The target was a DUF1566 domain-containing protein from Actinomycetes. Its site was a patch of strands bearing exposed tyrosines and an arginine, bordered by loops rich in acidic residues.

Target sequence: MAAGQVTDPATGLTWQRATAPEARSARAATAYCADLRLGGHSWRLPSVKELATTVDESRGGPAIDTSAFPGTEPEGWYWSSSTAAADPRARWKLSYDDGYTSYRDVATGHVRCVR

Starting minibinder, 77 residues: SLEDLEGYTLAQKEAVAKKDAKQAKKEFRDHVKMAEKRFKRLAKGGKKGALKDFKERMQRLERTFKKDMREIEAILD

Here is the predicted structure of the unmutated complex.
Amino acid sequence: MAAGQVTDPATGLTWQRATAPEARSARAATAYCADLRLGGHSWRLPSVKELATTVDESRGGPAIDTSAFPGTEPEGWYWSSSTAAADPRARWKLSYDDGYTSYRDVATGHVRCVR
Amino acid sequence: SLEDLEGYTLAQKEAVAKKDAKQAKKEFRDHVKMAEKRFKRLAKGGKKGALKDFKERMQRLERTFKKDMREIEAILD
Repeated sequence: MAAGQVTDPATGLTWQRATAPEARSARAATAYCADLRLGGHSWRLPSVKELATTVDESRGGPAIDTSAFPGTEPEGWYWSSSTAAADPRARWKLSYDDGYTSYRDVATGHVRCVR
Repeated sequence: SLEDLEGYTLAQKEAVAKKDAKQAKKEFRDHVKMAEKRFKRLAKGGKKGALKDFKERMQRLERTFKKDMREIEAILD
């Protein structure tokens, strides 16, 4: 297991282990992942479907394996890269309180990058 | 994002705020139902701390909801 990274063999995705240090706007979230060079790799904001693969509904607050993803915020929203054609402001986001997804806009959200 | 409301008219901002408020209220109700369901399951199973867990989860949901509603109201500032 590479330092600060979590590889999910079921999906082939590699995740940033820690949540990014601060909640930020959707634009800043995209930039954060684009600028991240953890392990010498390029990173990106995950799609909402990719985020959903990390959800473990058998757990509550947060609904995720916290041994793999310590410090995951049970409160608030995690940004995805997913947009909705019906609303150009839309950014799909996910709550780890229970795995709920919403495209309603918010000022800030948490970030976990993927590659 | 909320950043993208630059240049909207007041009427456009009001429509966004109304839509977002309705959705945020629905999301809160859904989260509360999920929290209640989990609490009932844990309490029925005799799990210690079920009530404490439920109270903490409700506090987080209320904080998120209040923050969301303040941001939505701020659209009209």

The binder met this site with two helices and an N-terminal loop. All structures and outcomes here were predicted computationally and have not been verified by measurement. Names such as R104 always denote target residues, while binder residues are given by position.

## Mutant 1: positions 2 and 68

L to Y at position 2 came with D to M at position 68. The loop leucine had touched D105, V106 and A107, and the second-helix aspartate had formed a salt bridge with R104. The model said the pair greatly weakened the interface. The mutant could not be placed reliably. Losing the charge partner of R104 was a plausible cause, though neither swap was tested alone.

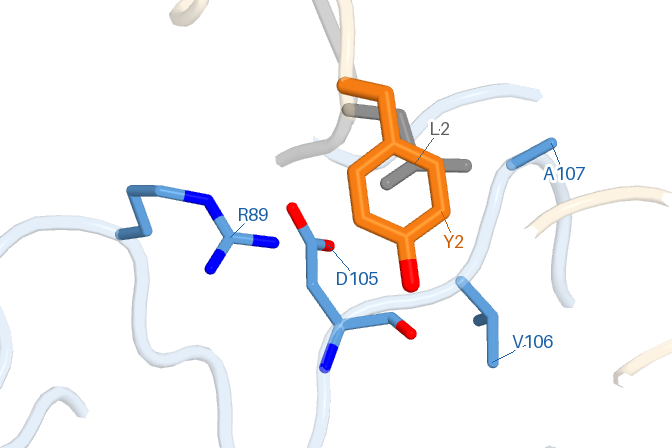
L to Y at position 2, overlaid on the earlier pose near R89, D105, V106 and A107, with the old side chain gray, the new one orange and target residues blue. Throughout, dashed lines are the polar contacts of just the one model drawn; a bond that most other predictions lack is treated as absent in the text.

## Mutant 2: positions 27 and 39

The first helix received E to D at position 27 and F to Y at position 39. The glutamate had contacted Y100, S102 and R104, while the phenylalanine had no lasting target partner. This was likely a large improvement, and it became the best design so far.

The aspartate kept all three partners, added a hydrogen bond to Y100 and touched W77. Position 39 still made no consistent contact, which suggested, without proving it, that the shorter acid seated the helix better against the strands.

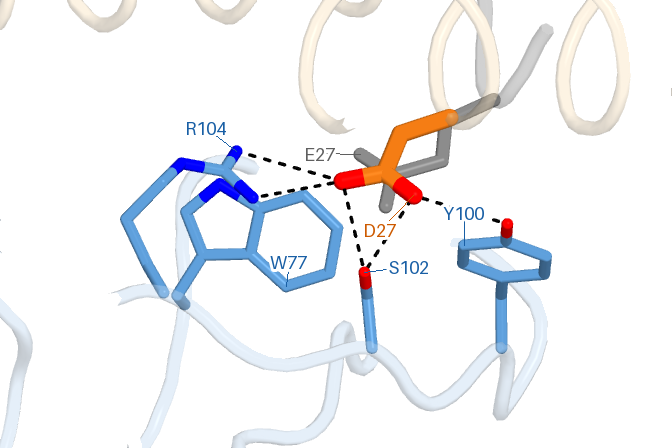
E to D at position 27, with W77, Y100, S102 and R104.

## Mutant 3: positions 23 and 68

Q to E at position 23 accompanied D to Y at position 68. The first-helix glutamine had hydrogen-bonded to S102, and the aspartate had held W77 and R104. The prediction was severely impaired binding. No dependable arrangement emerged, but a bulky neutral ring may have been a poor substitute for the acid beside R104.

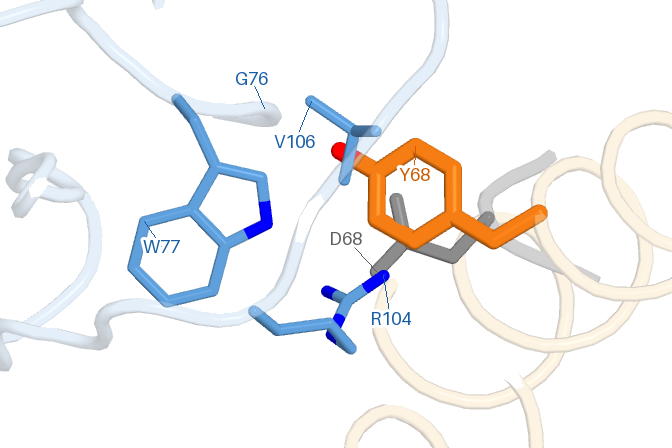
D to Y at position 68, with G76, W77, R104 and V106.

## Mutant 4: positions 27 and 31

D to S at position 27 was paired with H to Y at position 31. Both old residues had rested against W77 and Y100, and the aspartate also bonded to Y100, S102 and R104. Afterward, the binder likely bound far more loosely. Its placement was uncertain. Serine could not supply the salt bridge to R104, a possible cause, though the tyrosine may also have crowded the site.

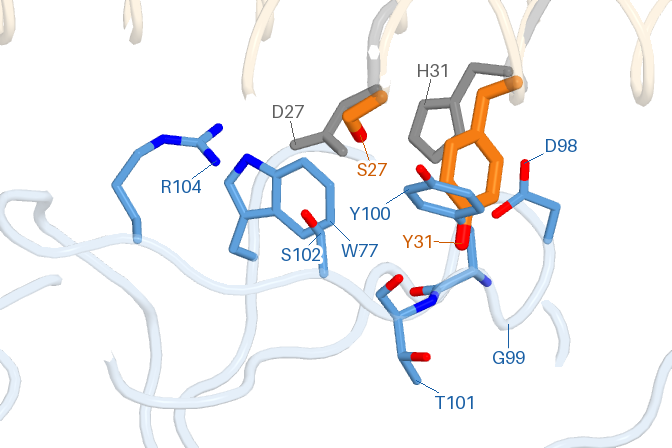
D to S at position 27 and H to Y at position 31, overlaid on the earlier pose near W77, Y100, S102 and R104.

## Mutant 5: positions 20 and 57

The swaps were D to N at position 20 and R to P at position 57. The aspartate had hydrogen-bonded to the backbone of D105 and V106, and the arginine had paired with D97. Introduced into the best design so far, they produced a large predicted loss in binding. Both new residues only grazed the target. Proline was the likelier culprit, since it removed a salt bridge and could distort the second helix.

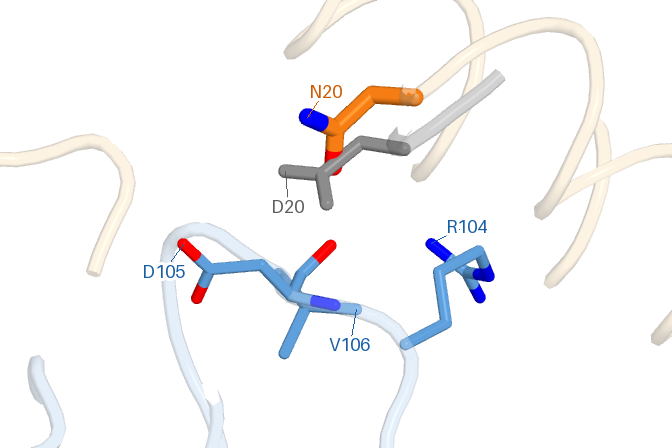
D to N at position 20, with R104, D105 and V106.

## Mutant 6: position 31

H to R at position 31 replaced a first-helix residue lying against W77 and Y100. The model said this strengthened the interface, and the mutant became the best design so far.

Arginine kept both aromatic contacts while adding a hydrogen bond to S95 and a salt bridge to D98. Its length and positive charge probably let it lie along the rings and still reach the acidic loop.

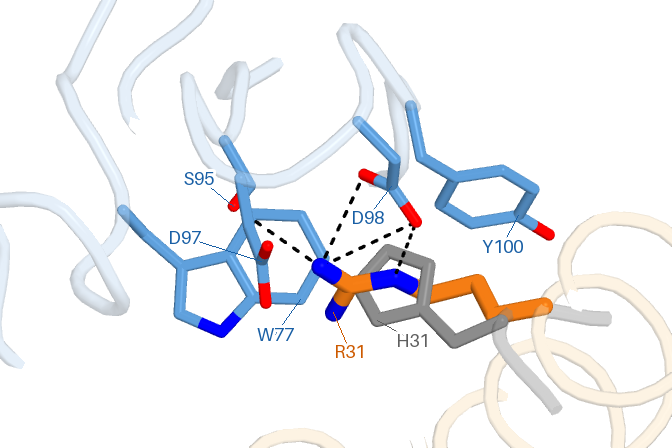
H to R at position 31, with W77, S95, D97, D98 and Y100.

## Mutant 7: positions 3 and 72

E to G at position 3 came with I to A at position 72. The loop glutamate had contacted S25 and R27, while the isoleucine had only brushed R104. The pair was likely a wash and was not kept. Neither small residue held onto the target, suggesting that the old contacts contributed little.

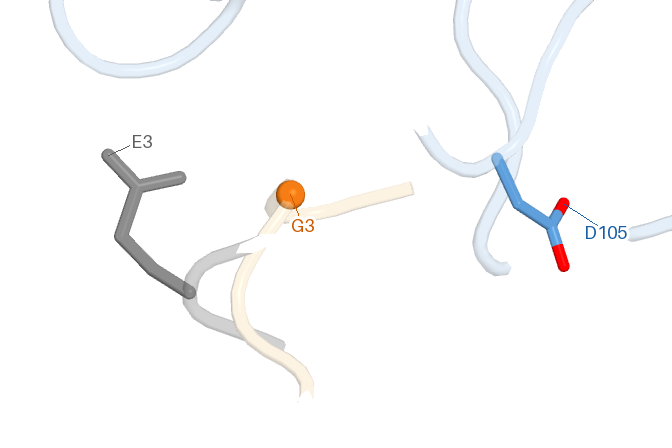
E to G at position 3, with the old binder overlaid on the new pose and D105 drawn.

## Mutant 8: positions 3 and 4

E to S at position 3 and D to Q at position 4 removed two loop acids. The first had touched S25 and R27, and the second had formed a salt bridge with R27. Predicted binding was essentially unaltered, and neither swap was retained. The serine disengaged and the glutamine settled against S25 and V106, so the loop seemed adaptable.

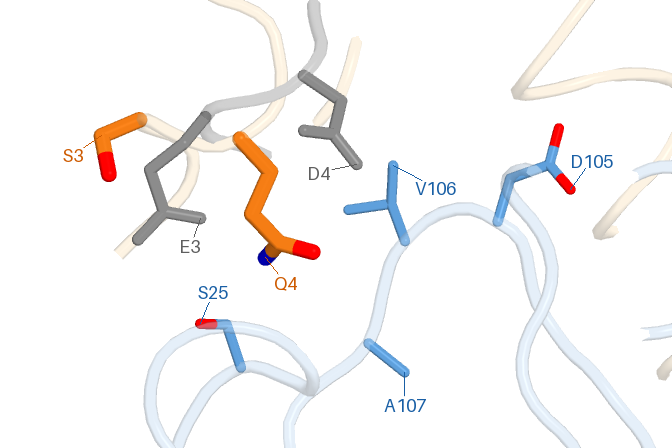
E to S at position 3 and D to Q at position 4, with the old binder overlaid on the new pose near S25, D105, V106 and A107.

## Mutant 9: positions 4 and 23

D to M at position 4 joined Q to S at position 23. The aspartate had paired with R27, and the glutamine had hydrogen-bonded to Y103. The binder likely bound as before, so the best design so far stood. Methionine met R89 and serine bonded to R104, perhaps offsetting what was lost.

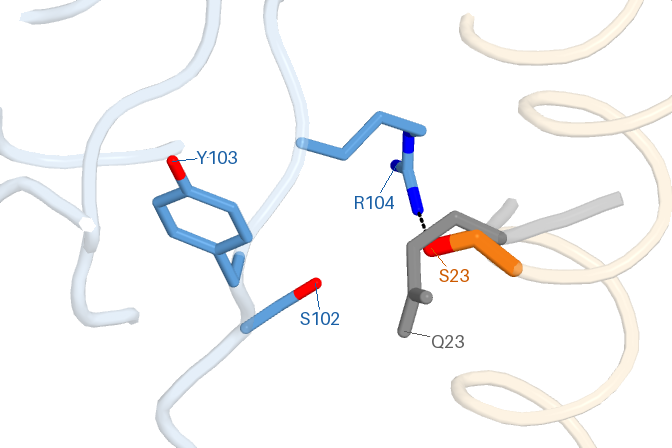
Q to S at position 23, with S102, Y103 and R104.

## Mutant 10: positions 23 and 68

Q to K at position 23 was combined with D to W at position 68. The glutamine had engaged Y103, and the aspartate W77 and R104. Together the swaps produced a loss in predicted binding.

Lysine lay against Y103 and tryptophan against R104, without the former polar bonds. R104 also lost its salt bridge to position 27, though it gained one to position 71. Disturbing the acids around this arginine probably cost more than the new contacts returned.

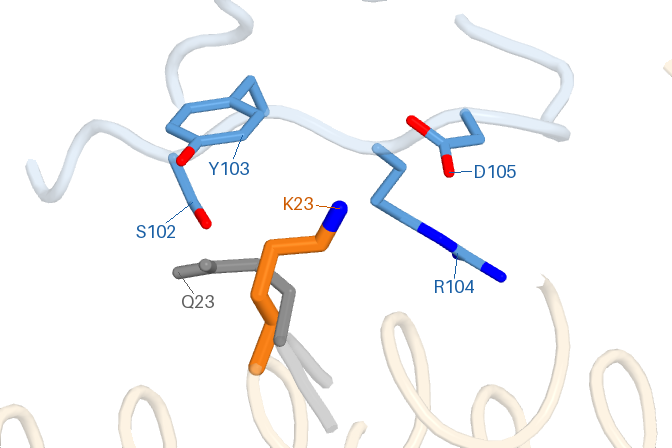
Q to K at position 23, with S102, Y103, R104 and D105.

## Mutant 11: positions 23 and 34

Q to I at position 23 came with M to R at position 34. The glutamine had bonded to Y103, and the methionine had leaned on D98 and Y100. The model left the interface about as strong, and the pair was set aside. Isoleucine still touched Y103 and arginine touched Y100, so the glutamine's hydrogen bond appeared dispensable.

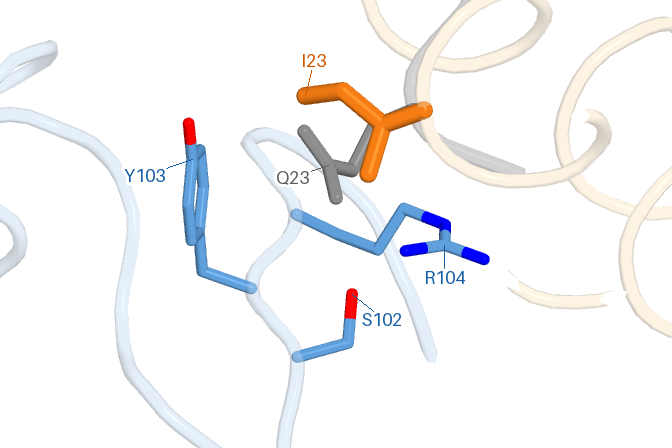
Q to I at position 23, with S102, Y103 and R104.

## Mutant 12: position 34

M to R at position 34 was then made alone, replacing the methionine beside D98 and Y100. It was likely neutral and was not adopted. Arginine contacted Y100 but formed no salt bridge with D98, which may explain why the added charge brought nothing.

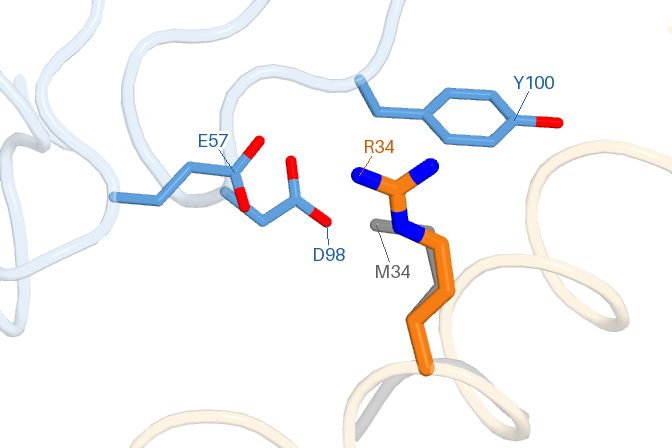
M to R at position 34, with E57, D98 and Y100.

## Mutant 13: position 20

D to Q at position 20 replaced an acid that had touched R104 and bonded to the backbone of D105 and V106, close to the negative charge of D105. Computed binding was about the same, so aspartate stayed. Glutamine preserved both backbone bonds, suggesting that these mattered more than charge here.

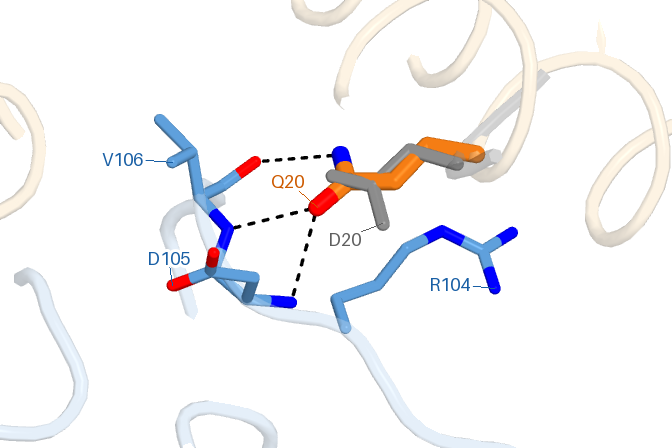
D to Q at position 20, with R104, D105 and V106.

## Mutant 14: positions 19 and 63

The swaps were K to N at position 19 and R to N at position 63. The lysine had formed salt bridges with D87 and D105, and the arginine with E75. The binder likely held about as tightly afterward, and neither swap was carried forward. Both asparagines largely let go of the target, so those bridges were probably peripheral.

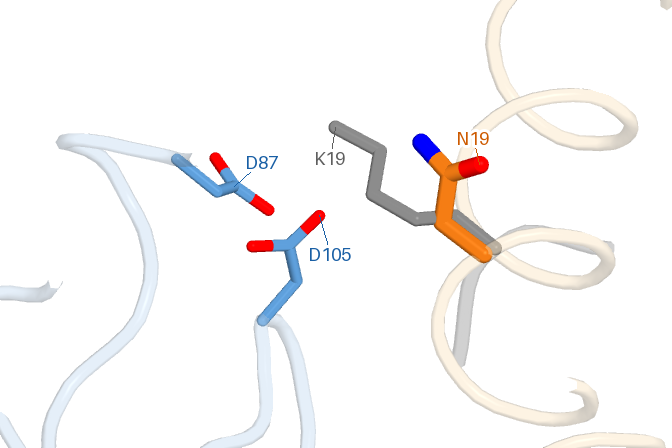
K to N at position 19, with D87 and D105.

## Mutant 15: positions 24 and 72

A to Y at position 24 and I to W at position 72 enlarged one residue on each helix, both previously in faint contact with R104. They produced a large loss in modelled binding.

Tyrosine reached R104, V106 and the D105 backbone, while tryptophan only skimmed D105. Positions 5, 16 and 19 lost contacts, suggesting that the added bulk shifted the binder out of its seat.

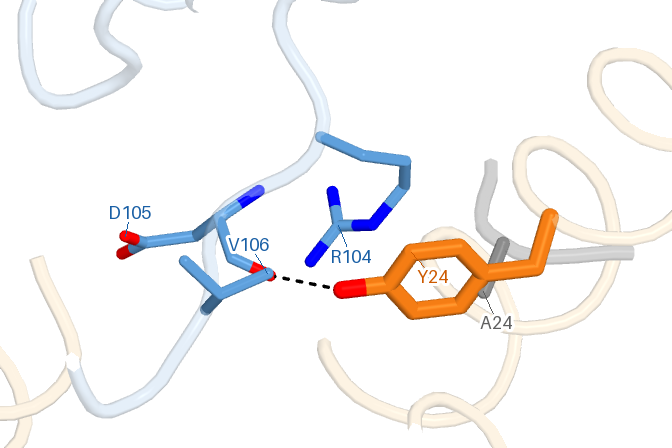
A to Y at position 24, with R104, D105 and V106.

## Mutant 16: position 30

D to E at position 30 lengthened a first-helix acid that had rested on Y100 and hydrogen-bonded to it. The model said the interface held up about equally well, and the swap was not kept. Glutamate made the same contacts, so there seemed to be room for either length.

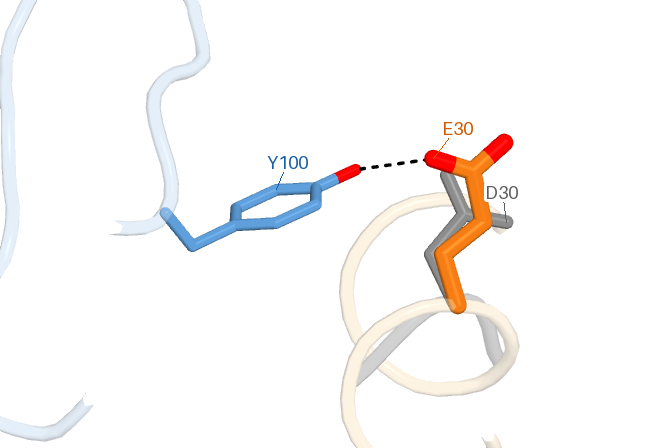
D to E at position 30, with Y100.

## Mutant 17: position 60

R to K at position 60 changed a second-helix residue that had touched E75 and formed a salt bridge with D97. This was likely a wash, and arginine remained. Lysine reproduced those contacts, suggesting that either positive side chain would serve.

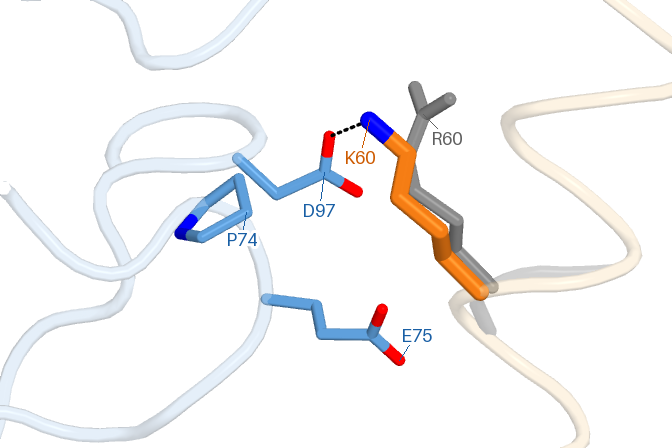
R to K at position 60, with P74, E75 and D97.

## The final design

The overall best was mutant 6, carrying E to D at position 27, F to Y at position 39 and H to R at position 31. It was predicted to bind far better than the starting design, with a confidently modelled interface.

Final sequence: SLEDLEGYTLAQKEAVAKKDAKQAKKDFRDRVKMAEKRYKRLAKGGKKGALKDFKERMQRLERTFKKDMREIEAILD

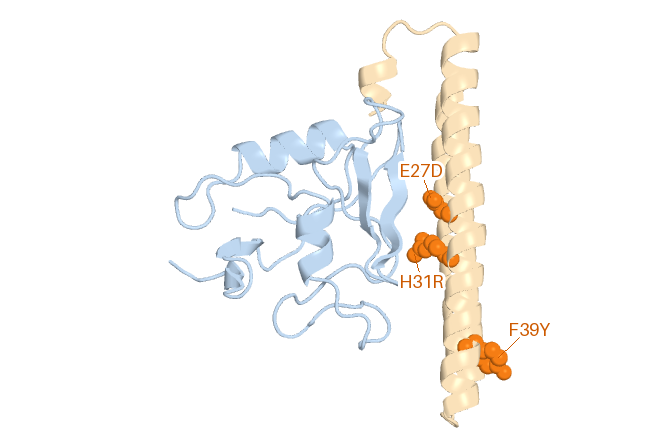
The whole final complex, with the target pale blue, the binder pale orange and side chains that differ from the start as orange spheres.

The predictions favored a binder that covered W77 and Y100 while matching the charges beside them. That meant aspartate at position 27, facing Y100, S102 and R104, and arginine at position 31, reaching S95 and D98. Only the arginine's benefit was isolated by a single swap. They also favored keeping aspartate at position 68, since every replacement fared worse, though always alongside another swap.

Supporting positions accepted either acid at 30, arginine or lysine at 60, and aspartate or glutamine at 20 to bond with the target backbone. Positions 3, 4, 19, 34 and 63 tolerated the changes tried, and position 23 accepted serine or isoleucine. The paired swaps argued against removing the acids at 27 and 68, placing proline at 57, or putting large aromatics at both 24 and 72.